# Editing a minibinder against a Bacillaceae PRD protein

The target is a PRD domain-containing protein from Bacillaceae, possibly a single domain of it.

Target sequence: MSSLKKRLEILYENKAITHLSKEICESAIDRFIKPDQEESYAMLVTHLAMAITRHERKEAMEGPPEEMMAEIRQSFHLSEAEEKVNWIEAKMPGFPEEEKQFLLMHFVSALNNEKREGLG

Its site is mostly helical, with nonpolar L11, M43, M50 and F102 alongside polar R7, H47, R54 and H106. The binder is a helical protein of 92 residues.

Starting design: GLREILRKVARRIAKKLKDPDVREVFREMVEEYEKNGSRPYQYDALRILYNFFPDDESIREVLKELREEFAAGDTEAREVFREFLEELRKLQ

The predicted pose of the binder on its target:
Amino acid sequence: MSSLKKRLEILYENKAITHLSKEICESAIDRFIKPDQEESYAMLVTHLAMAITRHERKEAMEGPPEEMMAEIRQSFHLSEAEEKVNWIEAKMPGFPEEEKQFLLMHFVSALNNEKREGLG
Amino acid sequence: GLREILRKVARRIAKKLKDPDVREVFREMVEEYEKNGSRPYQYDALRILYNFFPDDESIREVLKELREEFAAGDTEAREVFREFLEELRKLQ
Repeated sequence: MSSLKKRLEILYENKAITHLSKEICESAIDRFIKPDQEESYAMLVTHLAMAITRHERKEAMEGPPEEMMAEIRQSFHLSEAEEKVNWIEAKMPGFPEEEKQFLLMHFVSALNNEKREGLG
Repeated sequence: GLREILRKVARRIAKKLKDPDVREVFREMVEEYEKNGSRPYQYDALRILYNFFPDDESIREVLKELREEFAAGDTEAREVFREFLEELRKLQ
């Protein structure tokens, strides 16, 4: 069993995330994350699970400060990260723009890490 | 100040983290944030902690205060967040 899926189960059993959030995140793991990449994507998966749950509970949450977003917009990986965010948004109608911005940050970081691992 | 707030939050979290499975998830998160502790990730970690304490208004208020200091760009807030992670590690 995936260690990320085990984490999602613990979060669900302890009411930190909803069942729908757990299911969407498990689908994202199957879609984007190879077993040897689980450590690199752990922060992303945890963030996604919490963000989906916040959206379901209609909890308002601020987006990243503009200076953080400016760095993300300059990434070589922006277009690929946007494709992944779009895939998730398709499973979650009405996902807030502020949450998409943080999710974009996480995908950019994970893609940067993949390149560093390939060079190492 | 911010360090005193951090100690209060760490003690409150210790009282809530008696479940070994939850405690292990927190330990894994602390390790992940230490490895990839850029300012945007540290800010997001404070937002994520919010979900763990849906019924604890005191912890949620302290986390909000720390987020506001962090969003203001205070470099001391980043160091205080690292100290917070160290305190969480000591909760074993």

All structures here are computed, and each verdict on binding is a prediction from a modelled interface, not a measurement. Each candidate is compared with the reference, the best design so far. Edited positions belong to the binder, and their contact partners to the target.

## Candidate 1

Problem: What does K35N/D44I do across helices 2 and 3?

Solution: The modelled interface deteriorates. N35 loses the salt bridge to E39. I44 packs against H47, F102, M105 and H106 but cannot keep aspartate's hydrogen bonds to the two histidines. Either loss could matter.

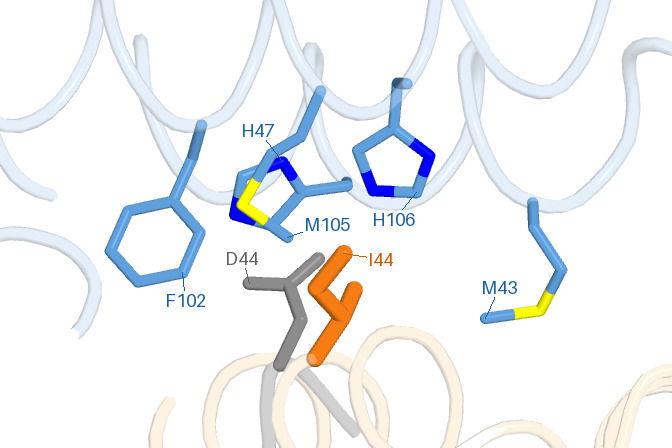
D44I near target H47, F102 and H106, with the old side chain gray, the new one orange and target residues blue. These views use one predicted model apiece and draw its polar contacts as dashes; some don't hold up in repeat predictions, and the text doesn't count them.

## Candidate 2

Problem: How does Q42A/R47Q fare in helix 3?

Solution: It is superior by the score and becomes the reference. R47 formed a salt bridge with E99 but sat near the target's positive R54. In a shifted pose, neutral Q47 hydrogen-bonds to R54 and E59 and packs against M50. Relieved repulsion is a plausible reason, though Q42A, with no steady contact before or after, may contribute.

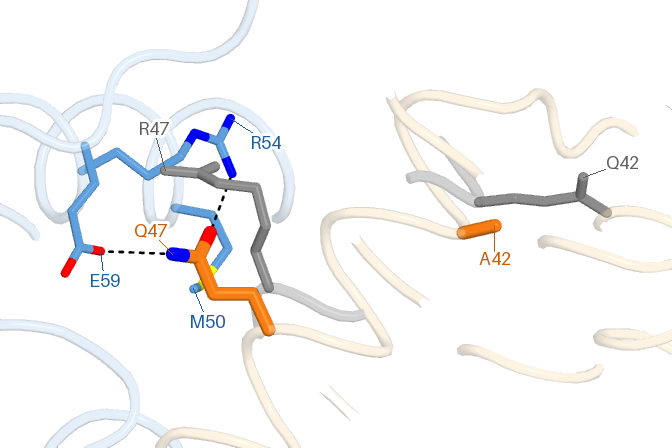
Q42A/R47Q by target M50, R54 and E59, with the old binder overlaid on the new pose.

## Candidate 3

Problem: What happens with D44N, an acid-to-amide edit in helix 3?

Solution: The modelled interface deteriorates sharply. In the reference, D44 hydrogen-bonds to H47 and forms a salt bridge with R54. N44 merely rests against M43 and H47, and the pose moves. The two side chains are similar in size, which suggests that the charge matters.

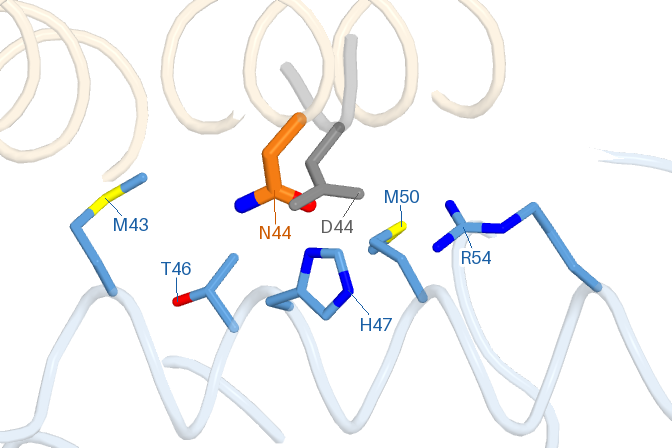
D44N among target M43, H47, M50 and R54.

## Candidate 4

Problem: Where do the smaller side chains of Y41V/D44S lead?

Solution: This candidate is far inferior by the score. The binder shifts, and V41 keeps M43 but loses tyrosine's hydrogen bond to R7 and packing against T46. S44 bonds to H106 in place of H47 and R54.

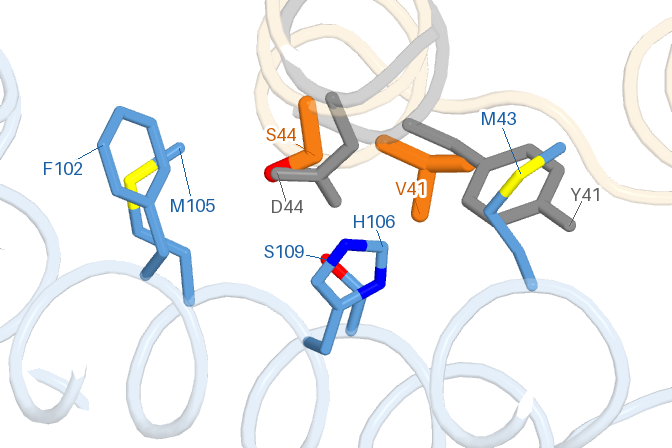
Y41V/D44S near target M43 and H106, with the old binder overlaid on the new pose.

## Candidate 5

Problem: What about Y41S/D44L at the same positions?

Solution: The modelled interface deteriorates greatly. S41 has no steady partner, while L44 lies against H47, F102 and H106 in an altered pose. This added packing apparently cannot replace the polar bonds of Y41 and D44.

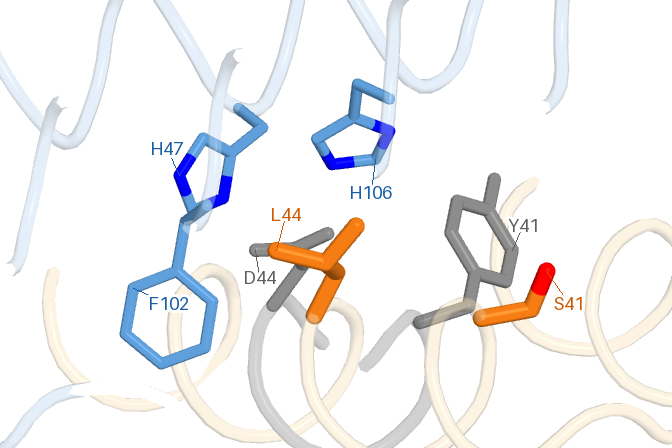
Y41S/D44L by target H47, F102 and H106, with the old binder overlaid on the new pose.

## Candidate 6

Problem: What does N51K/F52N do at the end of helix 3?

Solution: By the score, it is far inferior. In the reference, N51 hydrogen-bonds to the backbone of A16, and F52 covers L11, N14 and A16. The candidate cannot be placed reliably, so losing the amide or the ring is only a possible explanation.

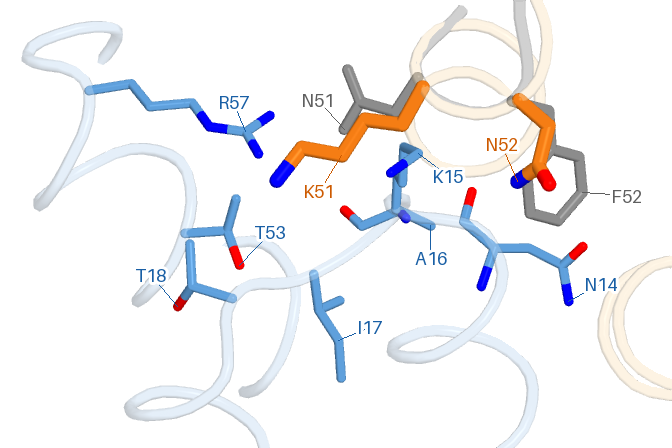
N51K/F52N overlaid on the earlier pose, near target N14, K15 and A16.

## Candidate 7

Problem: How does helix 2 take D21I/E28R?

Solution: The modelled interface deteriorates severely, leaving no trustworthy pose. D21 lay against I10, and E28 paired with R7. R28 might repel that arginine, but its effect cannot be separated from that of D21I.

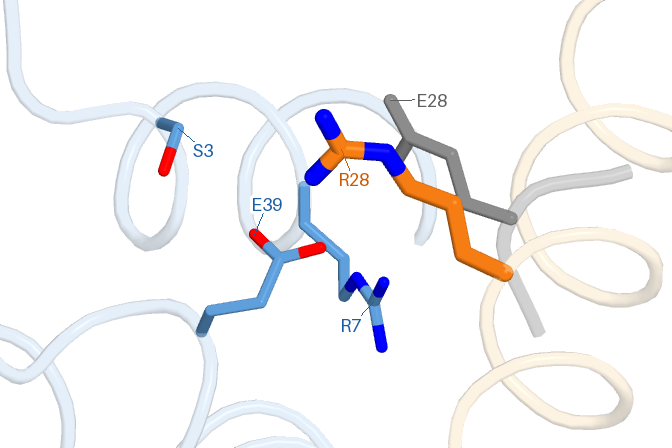
E28R near target S3, R7 and E39.

## Candidate 8

Problem: What follows from Q47I/F52N in helix 3?

Solution: The result is far inferior by the score, and its placement is uncertain. Isoleucine cannot make Q47's hydrogen bonds to R54 and E59, and asparagine lacks F52's nonpolar ring. Both candidates carrying F52N fare poorly, but neither isolates it.

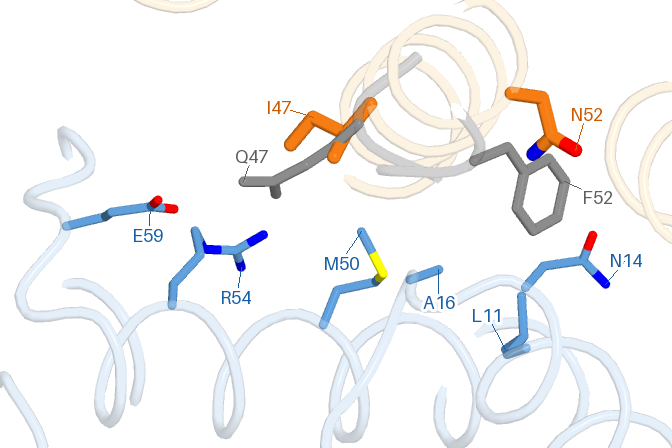
Q47I/F52N near target L11, A16, R54 and E59.

## Candidate 9

Problem: What does D44L do alone?

Solution: The modelled interface deteriorates heavily. Leucine leaves H47, M50 and R54 for F102, M105 and H106, and the shifted binder loses the bond from Y41 to R7. Aspartate seems to help fix the pose.

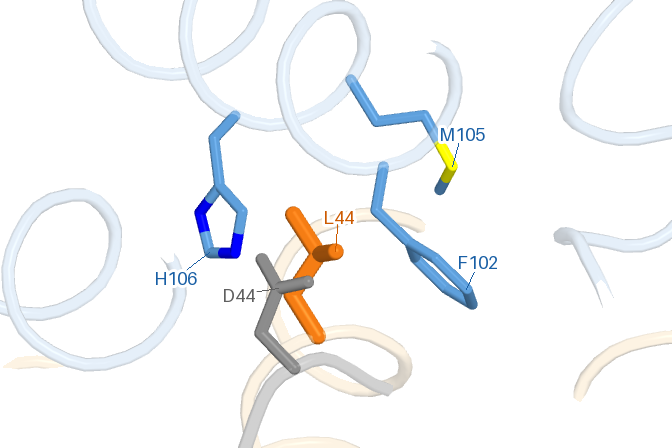
D44L by target F102, M105 and H106, with the old binder overlaid on the new pose.

## Candidate 10

Problem: How does Y50A, which removes a ring from helix 3, compare?

Solution: The modelled interface improves, and the edit joins the reference. Neither side chain steadily touches the target in this pose, and binder Y43 loses its packing against R54. The contacts do not explain the gain.

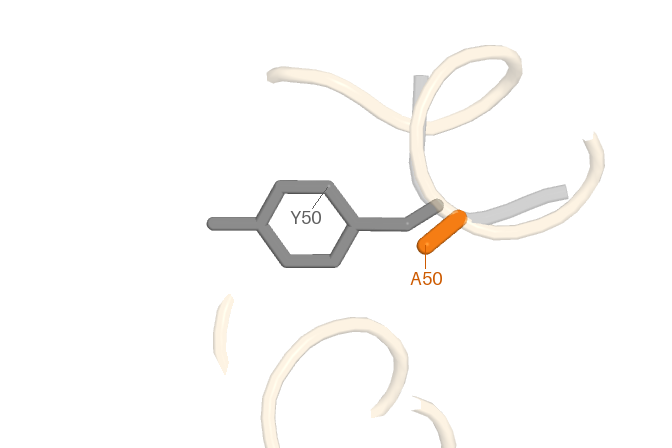
Y50A, with no target residue close enough to be drawn.

## Candidate 11

Problem: What comes of Q47S/I48D, midway along helix 3?

Solution: It proves far inferior by the score. I48 sat against nonpolar L11, A16 and M50. As the binder moves, D48 engages H47, M50 and R54, the partners D44 has in the reference. S47 bonds to R54 through backbone but loses E59. The new salt bridge from D48 to R54 apparently fails to offset these losses.

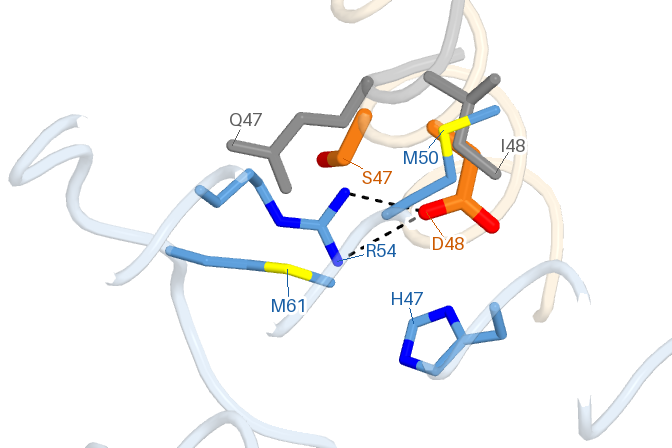
Q47S/I48D near target H47, M50 and R54, with the old binder overlaid on the new pose.

## Candidate 12

Problem: What is the effect of V22L/P40S in helices 2 and 3?

Solution: The modelled interface improves, and both edits are carried forward. The longer L22 keeps N14 and also reaches I10. S40 stays against F102 and adds a hydrogen bond to H106, which proline's side chain cannot make. Either may help, even though binder F52 loses touch with L11.

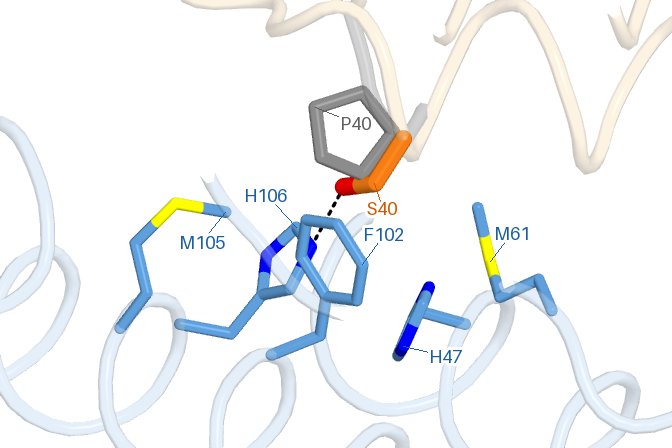
P40S near target H47, F102 and H106.

## Candidate 13

Problem: How does P54A fare in the loop after helix 3?

Solution: It is inferior by the score. P54 only grazes K15, A54 has no steady contact, and binder L22 loses I10. Proline's stiffness may support the loop, but the contacts offer little explanation.

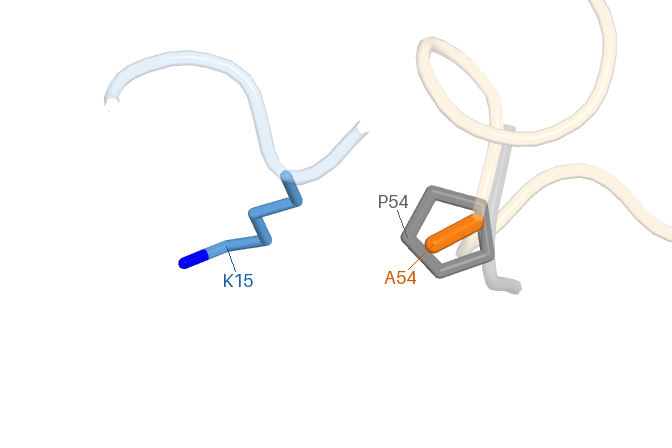
P54A beside target K15.

## Candidate 14

Problem: What happens when Y33F/Y43A replaces two tyrosines?

Solution: The modelled interface deteriorates. Position 33 in helix 2 has no steady contact either way. Y43 lay against R54 and M61, whereas A43 only brushes M61. That lost packing is the likelier cause, though it is not isolated.

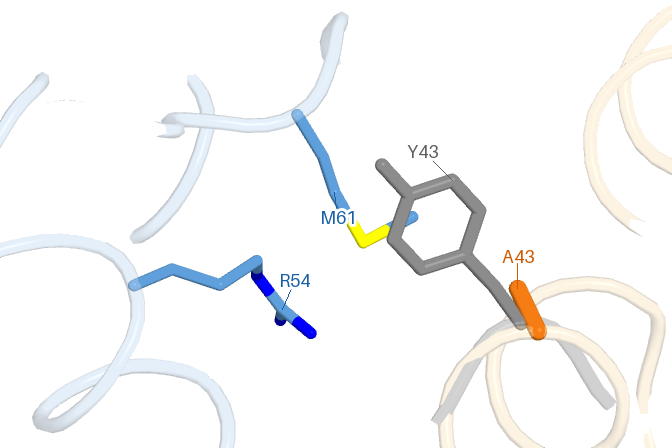
Y43A near target R54 and M61.

## Candidate 15

Problem: What does E28L do in helix 2?

Solution: The score is essentially unchanged, and the reference stays. L28 gives up the salt bridge and scarcely meets R7, while binder V25 and F52 gain contact with L11. This bridge appears dispensable, perhaps because binder E32 also pairs with R7.

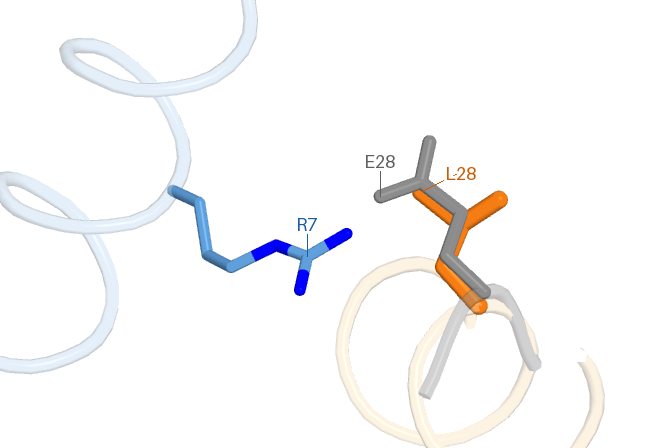
E28L beside target R7.

## Candidate 16

Problem: And E32F, one helical turn along?

Solution: The modelled interface deteriorates markedly. F32 keeps M43 but loses the salt bridge to R7. The pose shifts, breaking the hydrogen bonds from Y41 to R7 and from S40 to H106. The lost charge, the added bulk or both may be responsible.

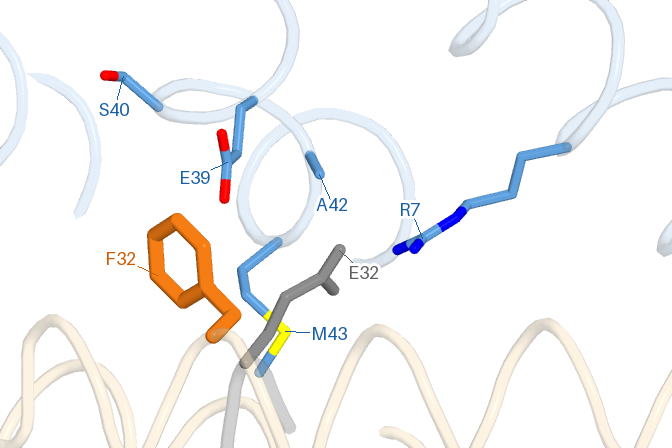
E32F near target R7, A42 and M43.

## The final design

Candidate 12 is the overall best, carrying V22L/P40S/Q42A/R47Q/Y50A. It is far superior to the start by the score, with a confidently predicted interface.

Final design: GLREILRKVARRIAKKLKDPDLREVFREMVEEYEKNGSRSYAYDALQILANFFPDDESIREVLKELREEFAAGDTEAREVFREFLEELRKLQ

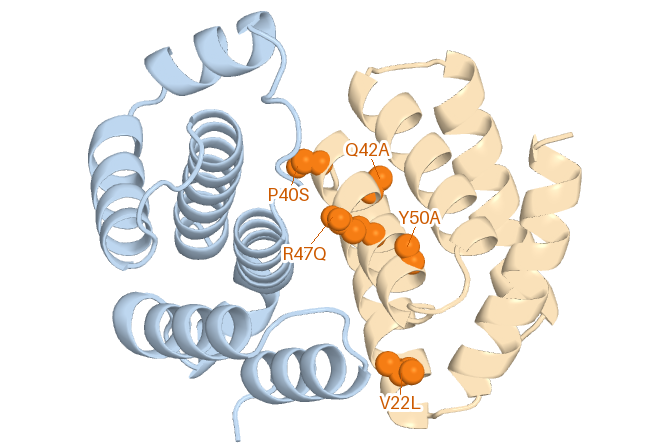
The final complex, with the target pale blue, the binder pale orange and side chains that differ from the start as orange spheres.

## What this target wants

Single edits give the clearest evidence: the predictions favor aspartate at binder position 44, facing target H47 and R54, and glutamate at 32, facing R7. The acid at 28 tolerates leucine. Alanine is favored at 50 and proline at 54, for unclear reasons.

Paired edits suggest, less firmly, neutral hydrogen-bonding side chains on the binder: Q47 for R54 and E59, S40 for H106, and N51 for the A16 backbone. They also favor binder Y41 against M43 and T46 with its bond to R7, Y43 against R54 and M61, and nonpolar L22, I48 and F52 over the patch formed by I10, L11, N14, A16 and M50.

The predictions argue against neutralizing D44 or putting phenylalanine at 32 and, more tentatively, against shrinking the contacting aromatics, burying a charge at 48, or placing positive charge near target R7 or R54.